# Fitting a nanobody to a Treponema cofactor biosynthesis protein

How can a binder cover exposed hydrocarbon while satisfying the charged and polar groups around it? This site on a Treponema dinitrogenase iron-molybdenum cofactor biosynthesis protein poses that problem, mixing leucines and aromatic rings with acidic, basic and amide side chains. All structures and binding outcomes here are computed predictions, not measurements.

Target sequence: MAYKIAIGTSDKKSVNLHFGEIESVSVYEVNESDGSYSFLEERKITRDPEKEECESGCSCGSNFAVKVGEVVSDCTYFLVAKIGPKPHRLLQENKVNCLEAPFEIEEAVSKLNGYYISHKKRESHVF

Starting nanobody: QVQLVESGGGLVQVGGSLRLSCVVSGSVSFTGYIGWYRQAPGKRREMVADIGFFGITNYAGSVKGRFTISRDNAKKTSYLQMNNVKPEDTGVYYCRLEYEDDYWGQGTQVTVSS

Modelled complex:
């Protein structure tokens, strides 16, 4: 069986983009049995061209976080180098499991798949 | 049912050490941030430390260099090593797991005596 992950990457080797820098995400398919993974596609994040200034630190990034969440909604995990607490919470509220993994994609996928397999039966719910 | 159970609290002398544990059980993914918050009587609950799935840590300035947070993802457990404790570290320590929603433990009392 397999699952999808979305990654903020500019070089397809490392998870090197901060959430706010993302213009597209790279989507990979991970084979559960051996943790091998293959590139599926790149998905662009469409920005709102009429972004208004926030007067009081209101949700300037919330529209962007919602759009990213929609783009990666079929992915089990979404990896970025760094994400602030507010957009992170918005993604979690929209059932997007975003993880900070500022290192090589291969290492991140290996560790994540090891956890996924070990806890699959105990955590096999609506995901 | 998701449960967070803290342990390791108690009485510790100023300058001493204490290790807190939080075990997460139930139908929840242990991929979110897990952390420790504390509340002294008459004060607001404040963040002490948290740690991401891959080990990225954040500390309150008041505990930086004295406390160390860690996690064991296989055991769904977080640890807070409290060294060189001070009277102001007295309070109820709560474990928090951030995954889709906030999950909180019942708390464990830490009392620093002089």
């Amino acid at each position: 069986m397999a699952y999808k992950i979305a990654i903020g990457t500019s070089d397809k080797k490392s998870v090197n983009l901060h959430f706010g820098e993302i213009e597209s995400v790279s989507v990979y398919e991970v084979n559960e049995s051996d943790g091998s993974y293959s590139f599926l596609e790149e998905r662009k994040i469409t920005r709102d061209p009429e972004k208004e200034e926030c007067e009081s630190g209101c949700s300037c990034g919330s529209n962007f976080a919602v759009k990213v969440g929609e783009v990666v909604s079929d992915c089990t995990y979404f990896l970025v180098a760094k994400i602030g607490p507010k957009p992170h919470r918005l993604l979690q509220e929209n059932k997007v499991n975003c993880l900070e993994a500022p290192f090589e994609i291969e290492e991140a996928v290996s560790k994540l798949n090891g956890y996924y397999i070990s806890h699959k039966k105990r955590e096999s719910h609506v995901f | 049912q998701v449960q967070l159970v803290e342990s390791g609290g108690g009485l510790v002398q100023v300058g001493g050490s204490l290790r807190l544990s939080c075990v997460v059980s139930g139908s929840v993914s242990f991929t979110g941030y897990i952390g420790w918050y504390r509340q002294a009587p008459g004060k607001r609950r404040e963040m002490v430390a948290d740690i991401g799935f891959f080990g990225i840590t954040n500390y309150a300035g008041s505990v930086k260099g004295r406390f160390t947070i860690s996690r064991d993802n296989a055991k769904k457990t977080s640890y807070l090593q409290m060294n060189n404790v001070k009277p102001e570290d007295t309070g109820v320590y709560y474990c928090r797991l951030e995954y889709e929603d906030d999950y909180w433990g019942q708390g464990t009392q830490v009392t620093v005596s002089s």

Numbering runs sequentially along each chain, without an antibody scheme. Each candidate is made from, and compared with, the best design so far.

## E100R

Problem: Is binding gained or reduced with E100R in CDR3?

Solution: Gained, the prediction says. The binder's glutamate touches target Phe127 and hydrogen-bonds through its backbone to Gln92. Arginine keeps Phe127, lies against Lys95 and bonds to the Val126 backbone. Its reach may outweigh repulsion from the lysine. E100R is carried forward.

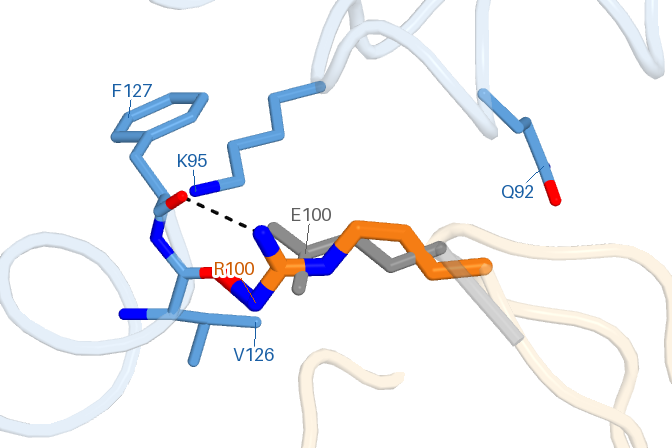
E100R, with the old side chain gray, the new one orange, and target Gln92, Lys95, Val126 and Phe127 blue. Only one of the repeated predictions is pictured each time, with dashes for its possible hydrogen bonds; only those that persist from model to model count as bonds in the text.

## Y99F

Problem: Would you expect Y99F in CDR3 to push affinity up or down?

Solution: Neither, it seems from the prediction. Phenylalanine keeps tyrosine's contact with target Asn97 but loses Val126. The hydroxyl appears to matter little, and Tyr99 stays.

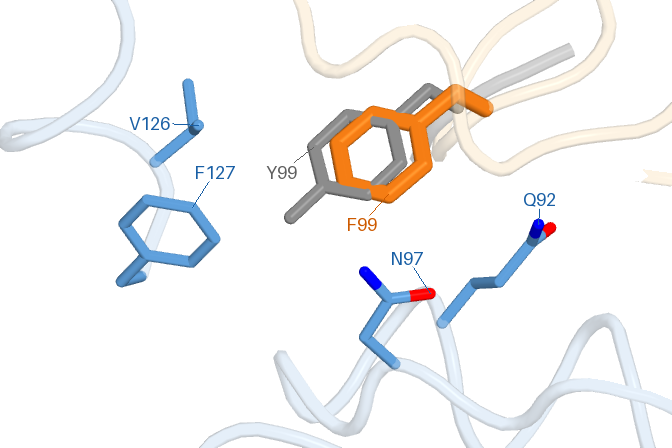
Y99F with target Gln92, Asn97, Val126 and Phe127.

## F54Y

Problem: Is the binder worse after F54Y in CDR2?

Solution: Yes, it is predicted to bind worse. Binder Phe54 nestles among target Leu99, Ala101, Phe103, Ala108, Lys111 and Leu112. Tyrosine gains a hydrogen bond to the Ala108 backbone but loses Leu112. This largely nonpolar pocket probably accommodates a hydroxyl poorly, so Phe54 remains.

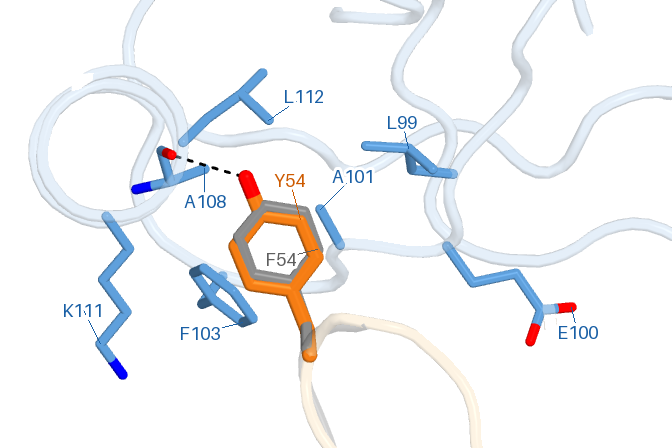
F54Y with target Leu99, Ala101, Phe103, Ala108, Lys111 and Leu112.

## T31V and Y99V

Problem: Do T31V in CDR1 and Y99V in CDR3 strengthen or weaken binding?

Solution: They weaken predicted binding. Val31 keeps target Tyr115 and adds Tyr77, but lacks the hydroxyl for threonine's hydrogen bond to Asn97. Val99 only grazes Gln92 and Asn97, whereas tyrosine rests on Asn97 and Val126. Either loss could matter, and neither replacement is kept.

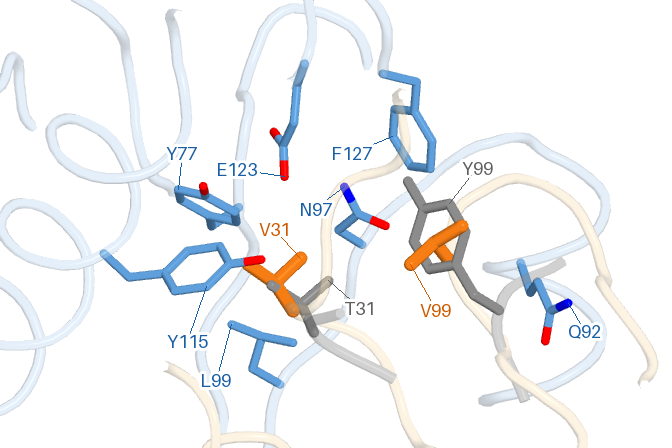
T31V and Y99V with target Tyr77, Gln92, Asn97 and Tyr115.

## S27E and F30M

Problem: Which way do you think S27E and F30M, both in CDR1, move affinity?

Solution: Up, as modelled. Ser27 only brushes target Arg122, and Glu27 finds no lasting partner. Met30 reproduces phenylalanine's packing and backbone hydrogen bond with target Tyr115. These contacts do not explain the gain. Both replacements are carried forward.

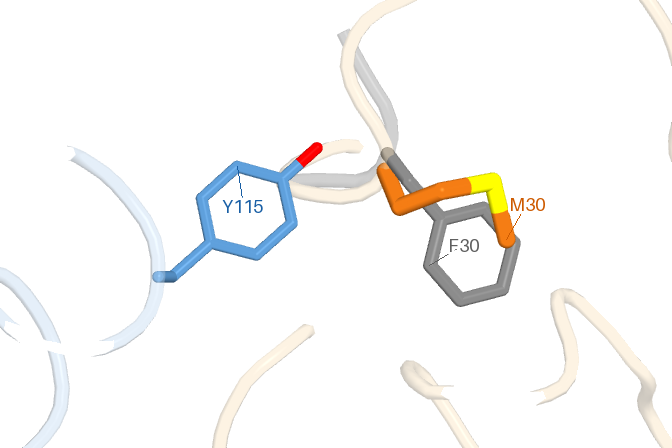
F30M with target Tyr115.

## S29P and F54Y

Problem: Do S29P in CDR1 and F54Y in CDR2 make a worse binder?

Solution: Yes, weaker binding is expected. Like serine, Pro29 skims target Tyr115, and it also brushes Glu123. Tyr54 again trades Leu112 for the Ala108 backbone bond. Its earlier result makes it the likelier cause, though proline may contribute. Both are dropped.

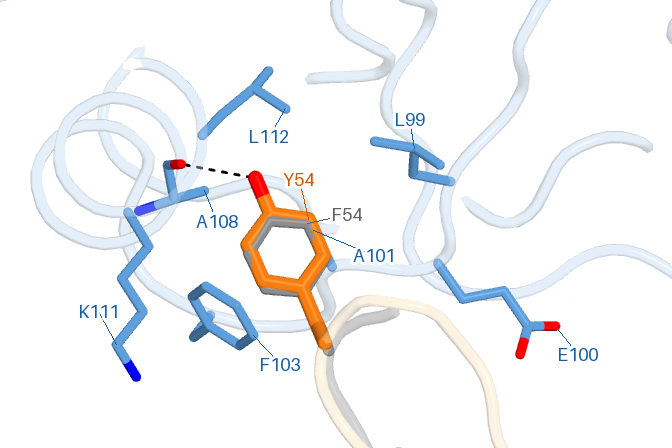
F54Y with target Phe103, Ala108, Lys111 and Leu112.

## F53L and F54Y

Problem: Is binding gained or reduced with F53L and F54Y in CDR2?

Solution: Greatly reduced, in the prediction. Binder Phe53 normally lies on target Leu112 and Tyr115, beside the Phe54 pocket. This candidate has no reliable placement, so its contacts are unknown. Altering both rings may undermine a shared hydrophobic anchor. Both phenylalanines stay.

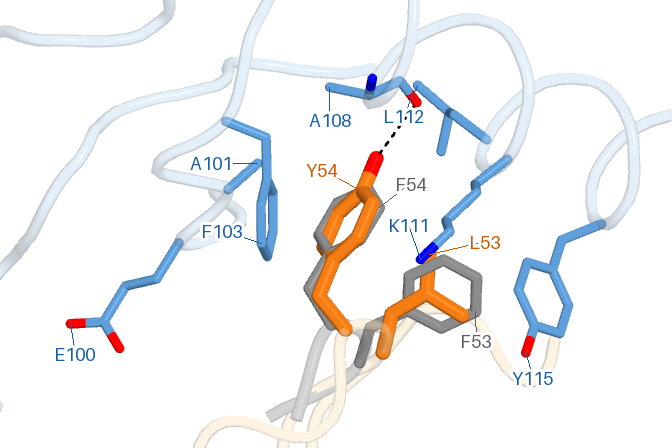
F53L and F54Y with target Phe103, Ala108, Leu112 and Tyr115.

## S29A and Y33G

Problem: In your view, do S29A and Y33G in CDR1 raise or lower affinity?

Solution: Predicted affinity falls sharply. Ala29, like serine, hardly meets target Tyr115. Gly33 gives up tyrosine's packing on target His88 and hydrogen bond to Glu100. Leaving that acid without a replacement partner may be costly, as may glycine's flexibility. The pair is discarded.

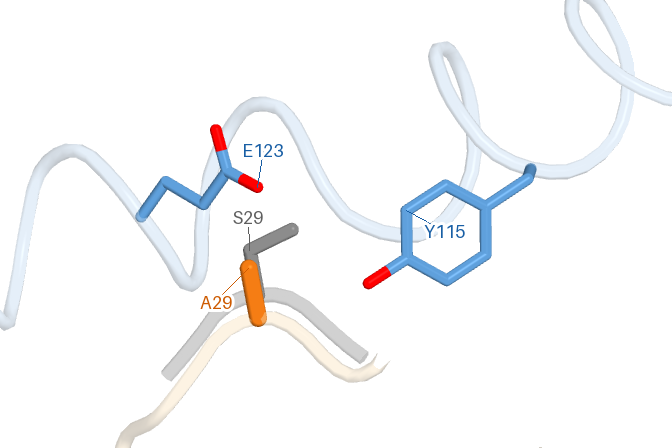
S29A with target Tyr115 and Glu123.

## F53M and Y99I

Problem: Is the binder worse after F53M in CDR2 and Y99I in CDR3?

Solution: Yes, it is computed to bind far worse. Phe53 covers target Leu112 and Tyr115, while Tyr99 by now only grazes Gln92 and Asn97. Losing the better-packed ring is a plausible cause, but the candidate's placement is too uncertain to tell. Neither replacement stays.

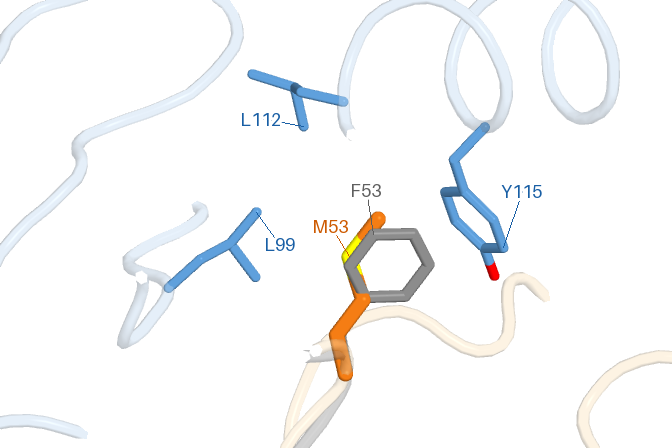
F53M with target Leu99, Leu112 and Tyr115.

## I56L and E98D

Problem: Does binding gain or lose from I56L in CDR2 and E98D in CDR3?

Solution: It loses, by prediction. Leu56 keeps isoleucine's contact with target Pro102 and adds Glu100. Asp98 loses glutamate's packing and salt bridge with target Arg89, merely brushing His88 and Gln92. The shorter acid may not reach far enough. Both are set aside.

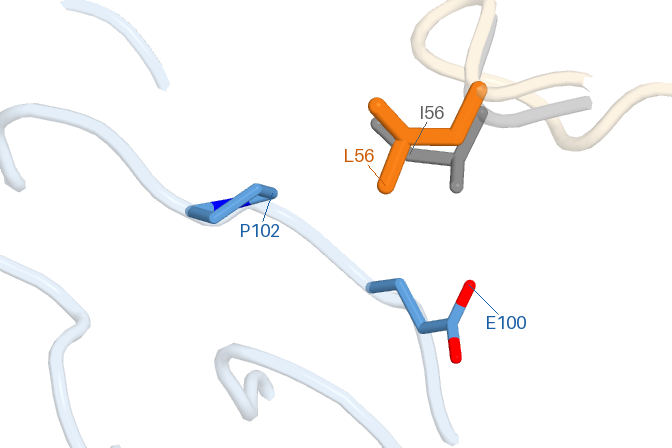
I56L with target Glu100 and Pro102.

## Y33N and F54R

Problem: Would you say Y33N in CDR1 and F54R in CDR2 push affinity up or down?

Solution: Far down, as computed. No dependable pose emerges. The replacements remove the ring contacting target His88 and Glu100 and the ring filling the pocket. Burying arginine's charge there would probably be costly, though its effect is not isolated. The candidate is dropped.

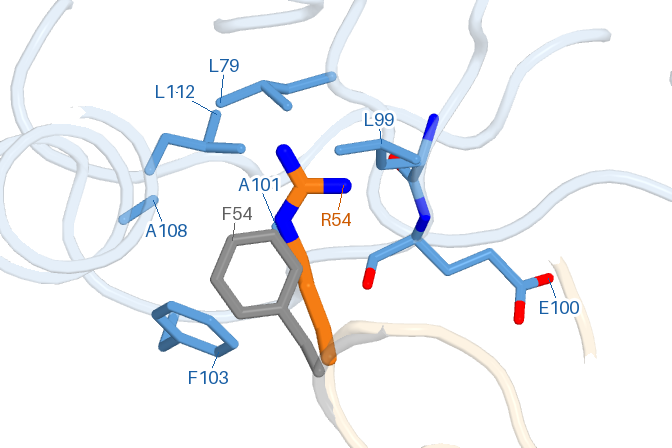
F54R, laid onto the earlier design's pose, with target Leu99, Phe103, Ala108 and Leu112.

## Y33N and N58K

Problem: Do Y33N in CDR1 and N58K in CDR2 leave a worse binder?

Solution: No, it is predicted to bind better. Asn33 only grazes target His88 and loses tyrosine's bond to Glu100. Lys58, replacing an asparagine with no stable contact, forms a salt bridge to that acid, while binder Glu98 settles against His88. Lysine plausibly takes over tyrosine's polar role, although neither replacement is tested alone. Both are carried forward.

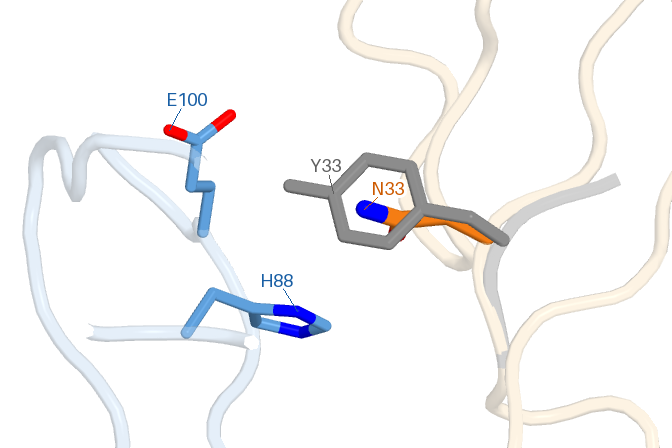
Y33N with target His88 and Glu100.

## T31S and N33Y

Problem: Is binding gained or reduced with T31S and N33Y in CDR1?

Solution: Predicted binding is greatly reduced. Ser31 keeps the hydrogen bond to target Asn97 but loses packing on Tyr115. Tyr33 recovers target His88 and Glu100, while binder Glu98 loses His88. Threonine's missing methyl may matter, or tyrosine may suit the site less with Lys58 present. Neither is kept.

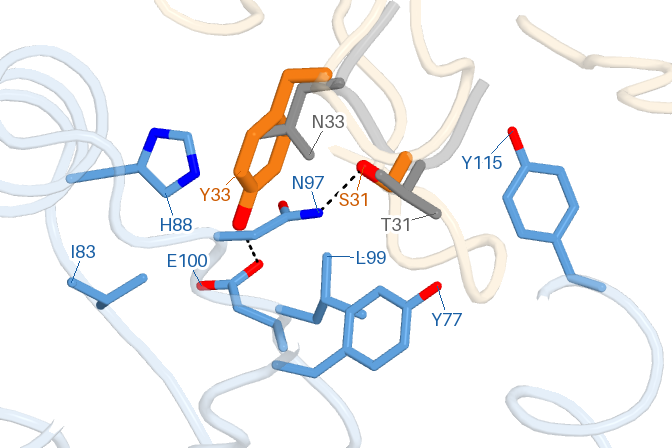
T31S and N33Y with target His88, Asn97, Glu100 and Tyr115.

## R100L

Problem: Which direction would you expect affinity to take with R100L in CDR3?

Solution: Down, the prediction says. Leucine packs against target Lys95, Val96 and Asn97 but loses arginine's backbone hydrogen bond to Gln92. Binder Asp101 gains a salt bridge to Lys95, and Asp102 a bond to Gln92, so the contacts do not clearly explain the decline. Arg100 stays.

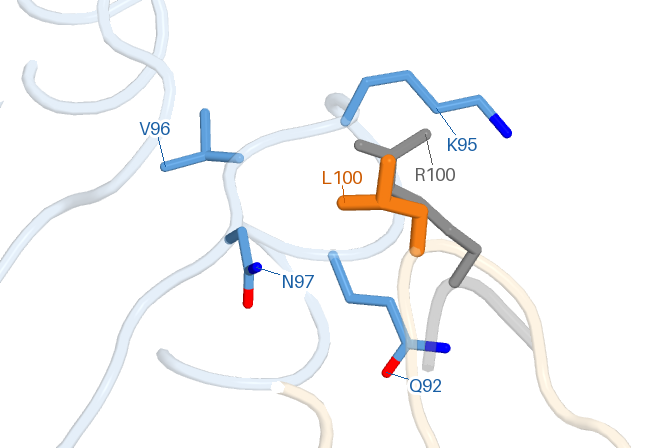
R100L with target Gln92, Lys95, Val96 and Asn97.

## N33S and F54V

Problem: Is the binder worse after N33S in CDR1 and F54V in CDR2?

Solution: Yes, much worse binding is predicted. The candidate cannot be placed reliably. Asn33 has only a glancing contact with target His88 to lose, so suspicion falls on valine, probably too small to fill the Phe54 pocket. Both are discarded.

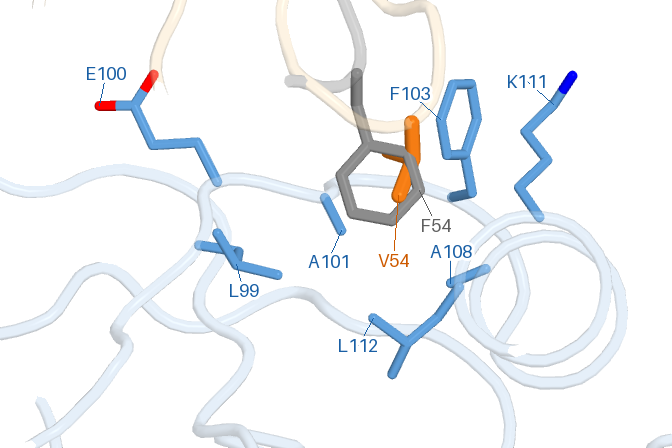
F54V with target Leu99, Phe103, Ala108 and Leu112.

## What this target wants

The best design overall carries S27E, F30M, Y33N, N58K and E100R. It is predicted to bind far better than the start, with a confidently modelled interface.

Final nanobody: QVQLVESGGGLVQVGGSLRLSCVVSGEVSMTGNIGWYRQAPGKRREMVADIGFFGITKYAGSVKGRFTISRDNAKKTSYLQMNNVKPEDTGVYYCRLEYRDDYWGQGTQVTVSS

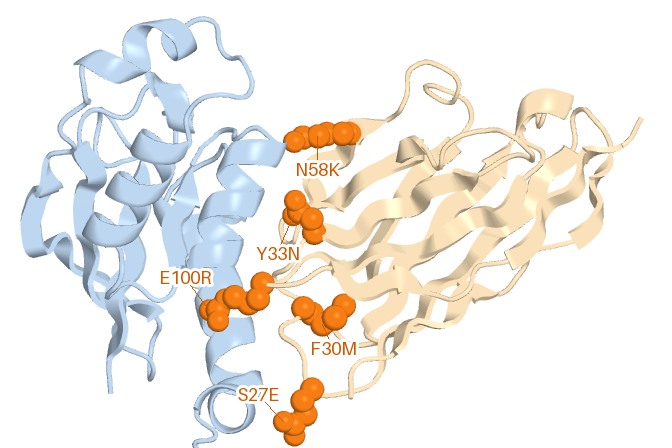
The final complex, with the target pale blue, the binder pale orange and side chains that differ from the start as orange spheres.

The predictions favor a hydrophobic anchor, with binder Phe54 in the pocket around target Phe103 and Leu112, and Phe53 across Leu112 and Tyr115. Binder Met30 also covers Tyr115, while Thr31 offers it a methyl and offers target Asn97 a hydroxyl. Binder Ile56 rests on target Glu100 and Pro102.

Around this anchor, they favor long charged side chains on the binder: Lys58 paired with target Glu100, in company with Asn33; Glu98 against target His88; and Arg100 along target Lys95. Binder position 99 tolerates tyrosine or phenylalanine.

They disfavor even an added hydroxyl at binder position 54, and leucine at 100. Replacing Phe53 or Thr31, shortening Glu98 and putting glycine at 33 also look risky, though each is tried only alongside another replacement.